Shaping a minibinder for a bacterial dihydroneopterin aldolase

The starting design is a helical minibinder of 67 residues that rests its first two helices against dihydroneopterin aldolase from a Spirochaetaceae bacterium. All structures and outcomes here are model predictions, untested by experiment.

Target sequence: MQRDGVQLVDVGFHGLAVSCVIGVRESERLSAQDVLLDLSVRYDAARAIASDSLEDAIDYTAAARWCAACLRRSRFRLLERACAALAEGLLDEFSAATEVRVTLRKPRALQEGDYAYASLHRVR

Starting binder sequence: MALSDEQFLRFMELRREVLKEHPEGKRDFAAILAVLEGDFEKAAKLGNGVEAEDSPLYKEAVEVIAQ

Predicted starting complex, target first:
């Protein structure tokens, strides 16, 4: 949807592996596991597109680093709680972002499945 | 000389608080972070001829990450 020079884009990444404590099971509380993060951040990139300059863009490498640090520190129990904390924090830390979508996958949560996951979409 | 998780989170908190009042400082923080990480090539490009270490915000960043 076009509006007065606004150019909404989604930027981000898929499959960022973070080794962190997450889960409610006793074994999960005692040792880290790999969690995979997908992040999508929406913002008005009109200025970034015109300038082709990182300073006008959301730095998704910084966002990835922020998320990983948060996950490592927080030792969340629920994927839903982790997704909410990351989404709220990203909107606070990256003020240009108008929407974020955070998906966390636990590849070892199900014996007979690929992964368990939670996904959260937050609008400012 | 990379920042620890805790140092990085403290840096980002300072950045968030300052940018609420001074959004024009976004480039300054990018250059300061590059210096703190030892990436002086990136810092020089972001500083546009002005060294990040001369910024008043640089001193604040150093103090915050030292907590």

From helix 1, the binder's Phe8, Leu9 and Met12 gather around the target's Trp66. Beside them, binder residues Asp5, Glu6 and Arg16 form salt bridges with the target's Arg72, Arg73 and Glu93, respectively. From helix 2, Arg27 pairs with the target's Glu55, and Glu37 with its Arg65.

Each candidate carries replacements in the binder and is compared with the template, the best design so far.

Q: What do E6F and F8K do together in helix 1?

A: The candidate underperforms badly in silico. In the template, Glu6 pairs with the target's Arg73, and Phe8 lies against its Arg65 and Trp66. The candidate has no reliable pose, but removing an acid and adding a lysine plausibly suits this arginine-rich surface poorly.

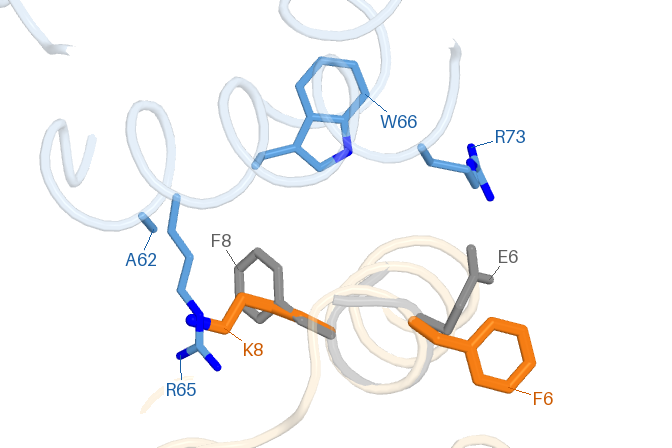
F8K and E6F overlaid on the template's pose near Arg65, Trp66 and Arg73, with old side chains gray, new ones orange and target residues blue. In every panel, a dashed line is a polar contact in that particular model; the text follows the consensus of the predictions, so the two can differ.

Q: How does E37D, which shortens an acid in helix 2, fare?

A: Predicted binding is stronger, and this becomes the template. Both acids form a salt bridge with the target's Arg65, so the contacts do not explain the gain. Aspartate may hold the pairing with less flexibility to lose.

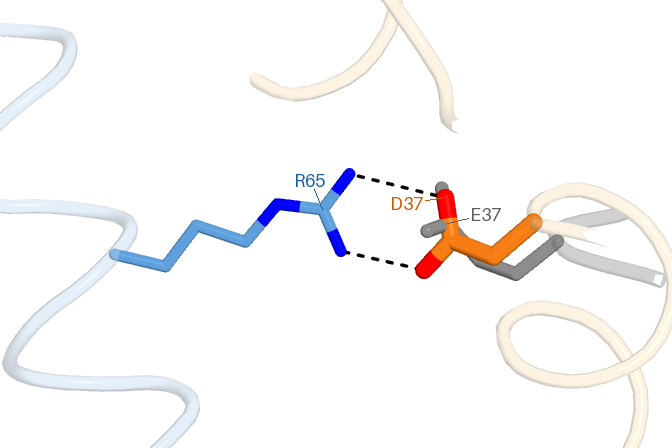
E37D beside the target's Arg65.

Q: What follows from F8Y in helix 1 with L33F in helix 2?

A: The modelled interface deteriorates sharply. Tyr8 keeps the packing on the target's Arg65 and Trp66 and adds a hydrogen bond to the Ala62 backbone. Phe33 presses on Arg65, which Leu33 only grazed. Added contacts evidently guarantee nothing, and crowding around Arg65 is one possible cost.

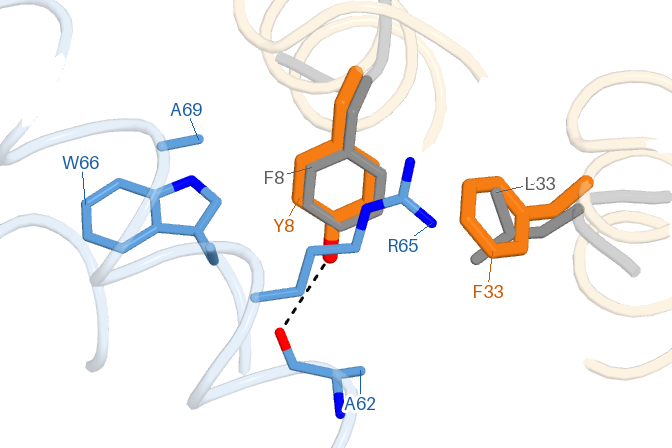
F8Y and L33F with the target's Ala62, Arg65 and Trp66.

Q: How do D5N in helix 1 and K26R in helix 2 compare with the template?

A: They are far inferior by the score. Neutral Asn5 still touches the target's Ala69 and Arg72 but lacks the Arg72 salt bridge. Arg26 trades lysine's hydrogen bond to the Ala57 backbone for one to the Glu55 backbone and pairs with Asp56, yet approaches the like-charged Arg47. The lost bridge or that repulsion may outweigh new contacts from the binder's Leu33, Leu36 and Lys42.

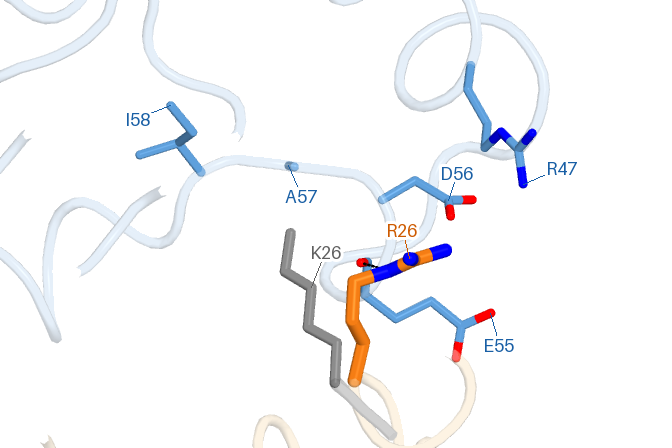
K26R among the target's Arg47, Glu55, Asp56 and Ala57.

Q: What happens when L9F puts a ring midway along helix 1?

A: It is predicted to diminish binding greatly. Leu9 fits against the target's Trp66, Ala69 and Arg73, and phenylalanine keeps these neighbours while also reaching Cys70. This lone replacement suggests that the ring is too bulky or rigid for the space.

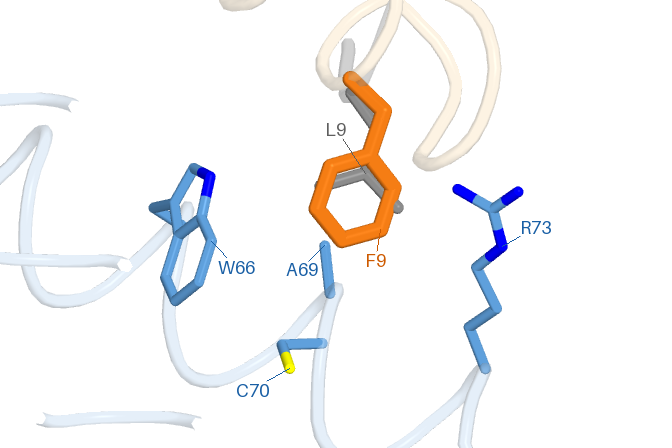
L9F with the target's Trp66, Ala69, Cys70 and Arg73.

Q: What about L33A in helix 2 with K45Y in helix 3?

A: Predicted binding is weaker. Ala33 gives up leucine's faint touch on the target's Arg65. Tyr45 meets the target's Leu54, where lysine had no lasting contact, and the binder's Lys42 gains a salt bridge to Asp59. These contacts leave the decline unexplained, though trimming Leu33 might loosen the binder's own packing.

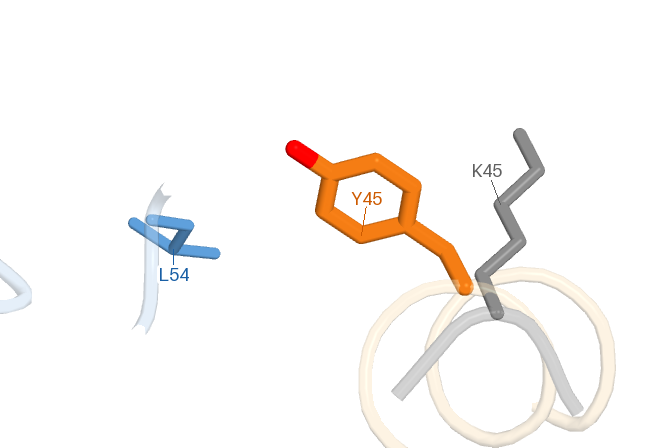
K45Y beside the target's Leu54.

Q: How does E6F fare alongside D37E?

A: The candidate is inferior by the score. Phe6 leans on the target's Arg73 without glutamate's salt bridge, and the binder's Asp5 takes over from Leu9 in packing on that arginine. Glu37 still pairs with Arg65 but undoes the earlier gain, so either replacement could contribute. This sequence holds a pose and differs from the first candidate only in keeping Phe8, which implicates F8K in that earlier loss of pose.

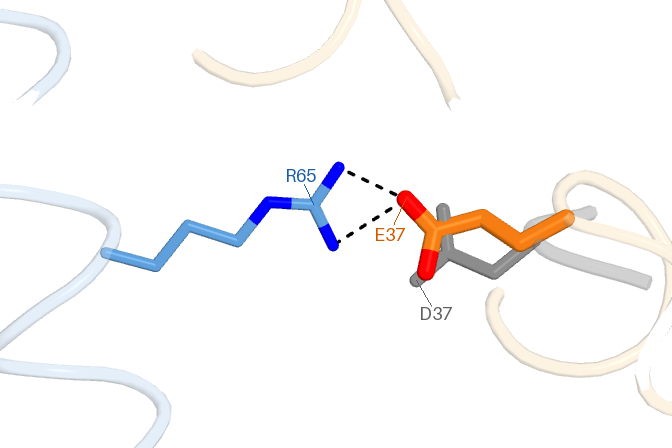
D37E beside the target's Arg65.

Q: What comes of R27F and L33A, both in helix 2?

A: The modelled interface deteriorates severely. Arg27 lay against the target's Glu55 and paired with its charge, whereas Phe27 finds no stable partner. The binder shifts, bringing Ala33 from the vicinity of Arg65 onto the target's Leu54. Its Ser4 and Asp5 now engage Arg65, Asp37 loses its bridge, and Lys26 leaves the Ala57 backbone and nears the like-charged Arg47.

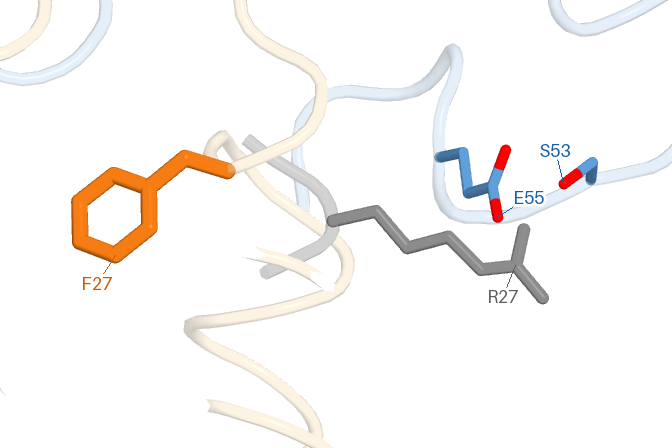
R27F with the target's Ser53 and Glu55.

Q: What is the effect of R15Y in helix 1?

A: Predicted binding is much weaker. Arg15 donates a hydrogen bond to the backbone of the target's Glu93, and with tyrosine the binder has no dependable placement. A stiff ring probably cannot reproduce the reach and hydrogen bonding of arginine at this acidic end of the site.

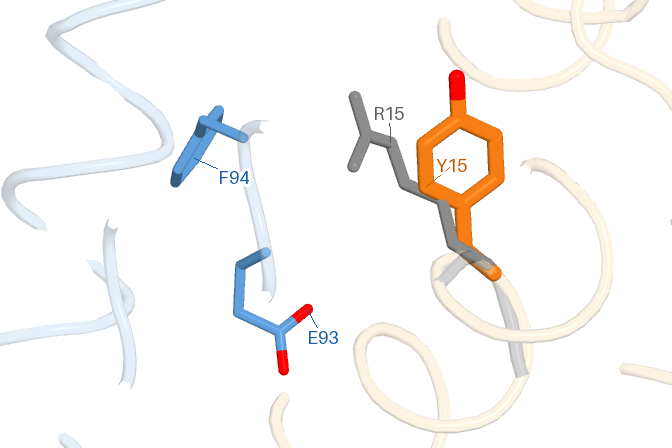
R15Y overlaid on the template's pose near the target's Glu93 and Phe94.

Q: And R27Q, which removes a charge from helix 2?

A: The score is essentially unchanged, and the template stays. Gln27 loses the salt bridge with the target's Glu55 but still packs against it. The bridge therefore seems dispensable, and its loss alone is unlikely to explain the earlier result with R27F and L33A.

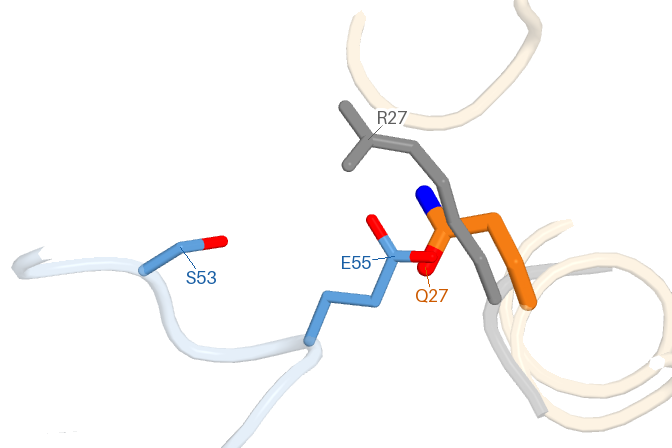
R27Q with the target's Ser53 and Glu55.

Q: How does the binder respond to D5W in helix 1 and D37R in helix 2?

A: It underperforms by a wide margin in silico. The template's Asp5 and Asp37 pair with the target's Arg72 and Arg65, and the candidate yields no trustworthy pose. Both acids are gone and one site now carries a positive charge, a likely mismatch with those arginines.

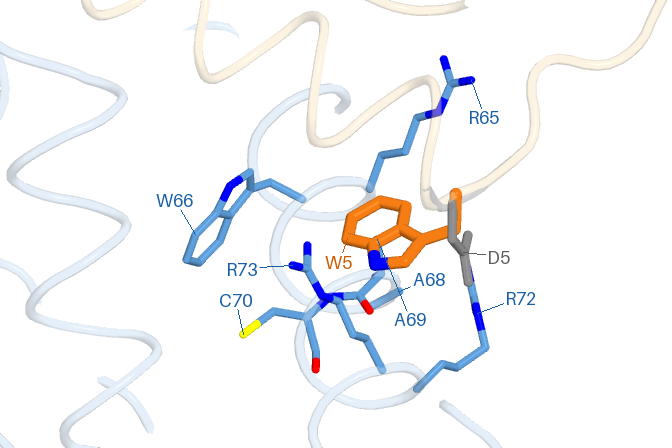
D5W overlaid on the template's pose near the target's Ala69, Arg72 and Arg73.

Q: What do D5L and F8Y do in helix 1?

A: They are predicted to diminish binding drastically, and the pose becomes uncertain. Leucine cannot supply Asp5's salt bridge to the target's Arg72, while tyrosine adds a hydroxyl to the ring that lay on Arg65 and Trp66. F8Y held a pose earlier, so suspicion leans toward D5L, without proof.

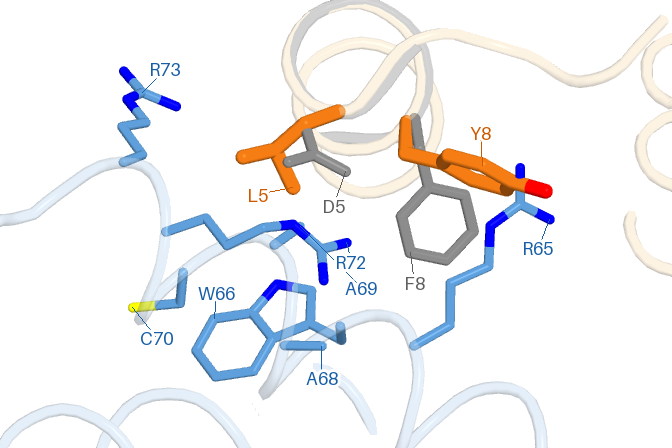
F8Y and D5L overlaid on the template's pose near the target's Arg65, Trp66 and Arg72.

Q: What if F8Y is paired with its neighbour L9M?

A: The modelled interface deteriorates. Tyr8 again keeps the ring's packing and bonds to the target's Ala62 backbone. Met9 retains leucine's partners and extends to Cys70, as Phe9 did. Neither replacement is isolated, but these extra contacts have so far appeared only in inferior candidates.

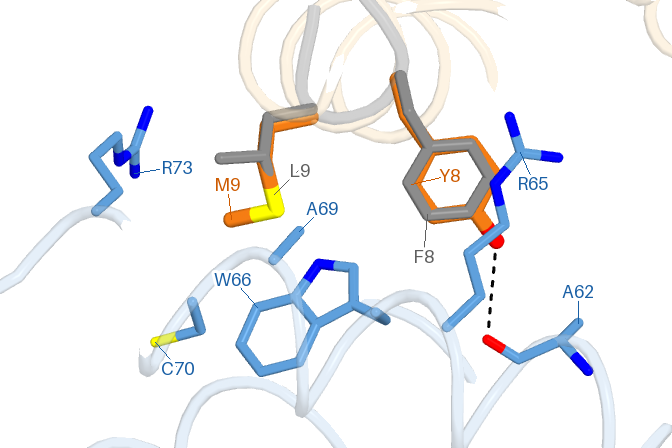
L9M and F8Y with the target's Ala62, Trp66, Cys70 and Arg73.

Q: How do D5E in helix 1 and L33Q in helix 2 turn out?

A: The candidate is far inferior by the score and cannot be placed with confidence. Asp5 sat on the target's Ala69 while pairing with Arg72, and Leu33 only brushed Arg65. Glutamate keeps the charge, so its extra length may matter, or polar Gln33 may unsettle the binder's fold.

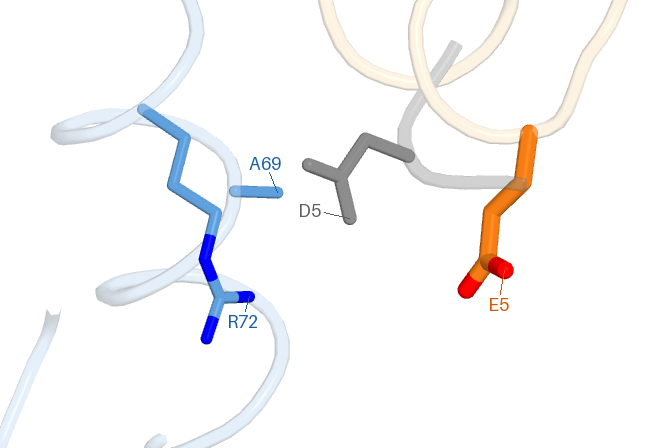
D5E with the target's Ala69 and Arg72.

Q: What results from M12F in helix 1 with G25L in the following loop?

A: The pair outperforms the template in silico, and both replacements are carried forward. In the template, Met12 packs on the target's Trp66 and Glu93; Phe12 does so too and regains the Phe94 contact seen at the start. A ring plausibly suits these aromatic neighbours. Position 25 stays clear of the target, although an indirect benefit from Leu25 remains possible.

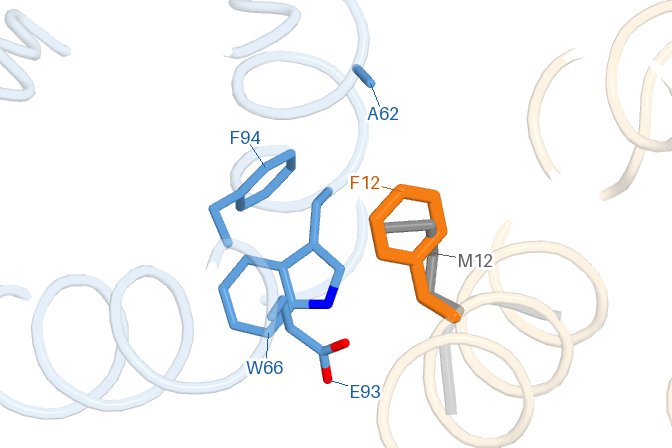
M12F with the target's Trp66, Glu93 and Phe94.

Q: What does I65V do in the binder's helix 4?

A: Predicted binding is about the same, and the replacement is not kept. Neither side chain has a lasting contact with the target. The binder's Leu3 regains a backbone hydrogen bond to the target's Arg65, with no evident benefit.

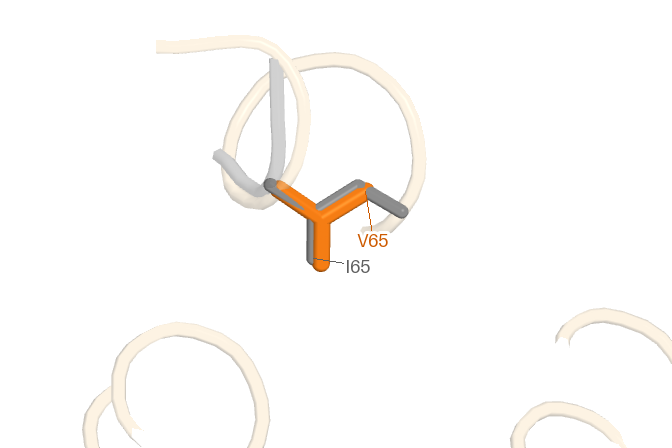
I65V, with no target residue close enough to be drawn.

Q: What happens with L9E and E13R, a turn apart in helix 1?

A: Predicted binding is far weaker, and no convincing pose emerges. Leu9 packed on the target's Trp66, Ala69 and Arg73, while Glu13 hardly reached Glu93. Burying a charge in leucine's largely nonpolar seat is the likelier problem, even with Arg73 nearby, though E13R may contribute.

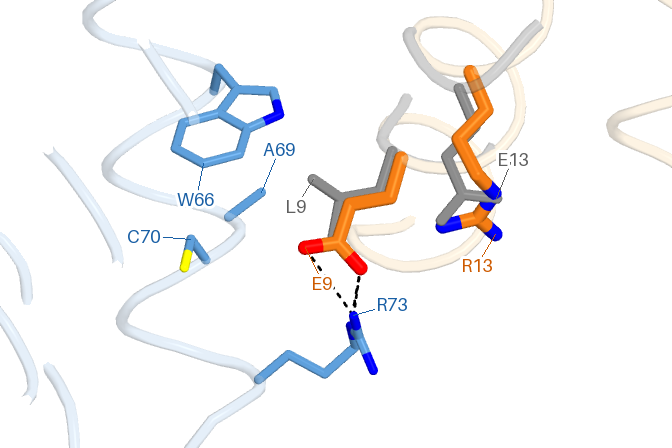
L9E and E13R with the target's Trp66, Ala69 and Arg73.

Q: How do L3I in the opening loop and F12Y in helix 1 fare?

A: They are predicted to boost binding, and both enter the template. Ile3, like leucine, only skims the target's Arg65, and Tyr12 keeps the packing on Trp66, Glu93 and Phe94. The unchanged contacts do not reveal which replacement helps, though a hydroxyl may suit the polar edge near Glu93.

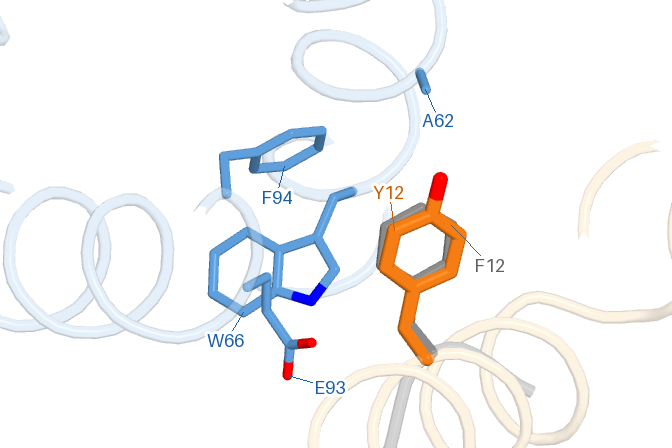
F12Y with the target's Trp66, Glu93 and Phe94.

Q: What is the effect of D5Q and R16Q in helix 1?

A: The candidate underperforms heavily in silico and has no reliable pose. Asp5 paired with the target's Arg72, while Arg16 lay on Asp92 and Glu93 and paired with the latter. Neutral glutamines remove salt bridges at both ends of the helix, which may leave it poorly anchored.

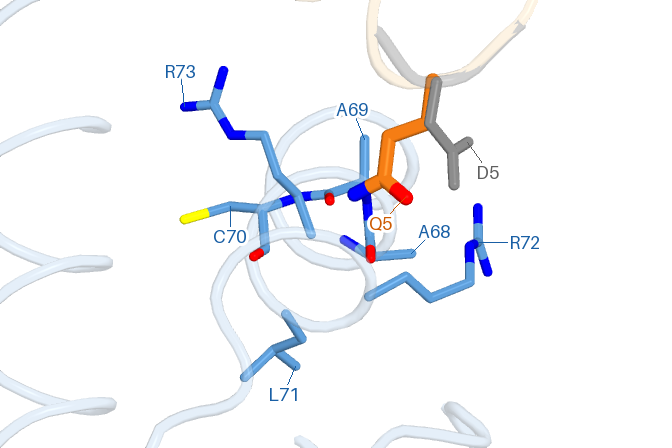
D5Q overlaid on the template's pose near the target's Ala69, Arg72 and Arg73.

The best design overall carries L3I, M12Y, G25L and E37D. It is far superior to the start by the score, and its interface is predicted with confidence.

Final binder sequence: MAISDEQFLRFYELRREVLKEHPELKRDFAAILAVLDGDFEKAAKLGNGVEAEDSPLYKEAVEVIAQ

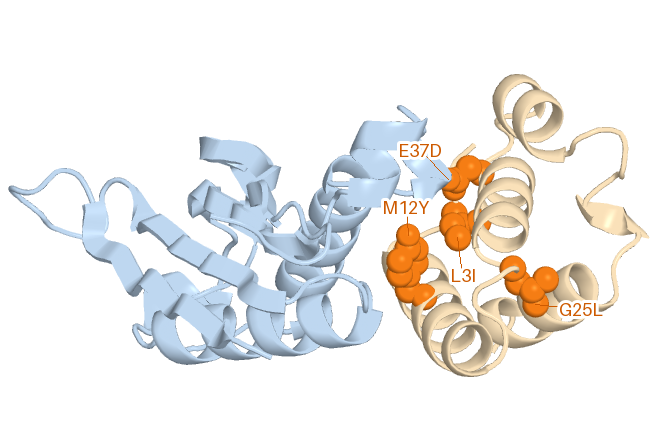
The final complex, with the target pale blue, the binder pale orange and side chains that differ from the start as orange spheres.

For this target, the predictions favor a hydrophobic centre on helix 1 around the target's Trp66: phenylalanine at binder position 8, leucine at 9 and an aromatic ring at 12, with tyrosine in the best design. Around it they favor complementary charges, with Asp5, Glu6 and Asp37 facing the target's Arg72, Arg73 and Arg65, and Arg15 and Arg16 addressing its Glu93. On helix 2, Lys26 bonds to the backbone of the target's Glu55 and Ala57, while position 27 accepts arginine or glutamine against Glu55.

The clearest things to avoid are lysine at 8, phenylalanine at 9 and tyrosine at 15. Every candidate that alters Asp5 or Leu33, or carries Tyr8, also falls behind, although always with a second replacement present. Additional contacts alone are no reason to expect stronger binding; the predictions favor modest changes of shape that preserve the existing pattern of charge and packing.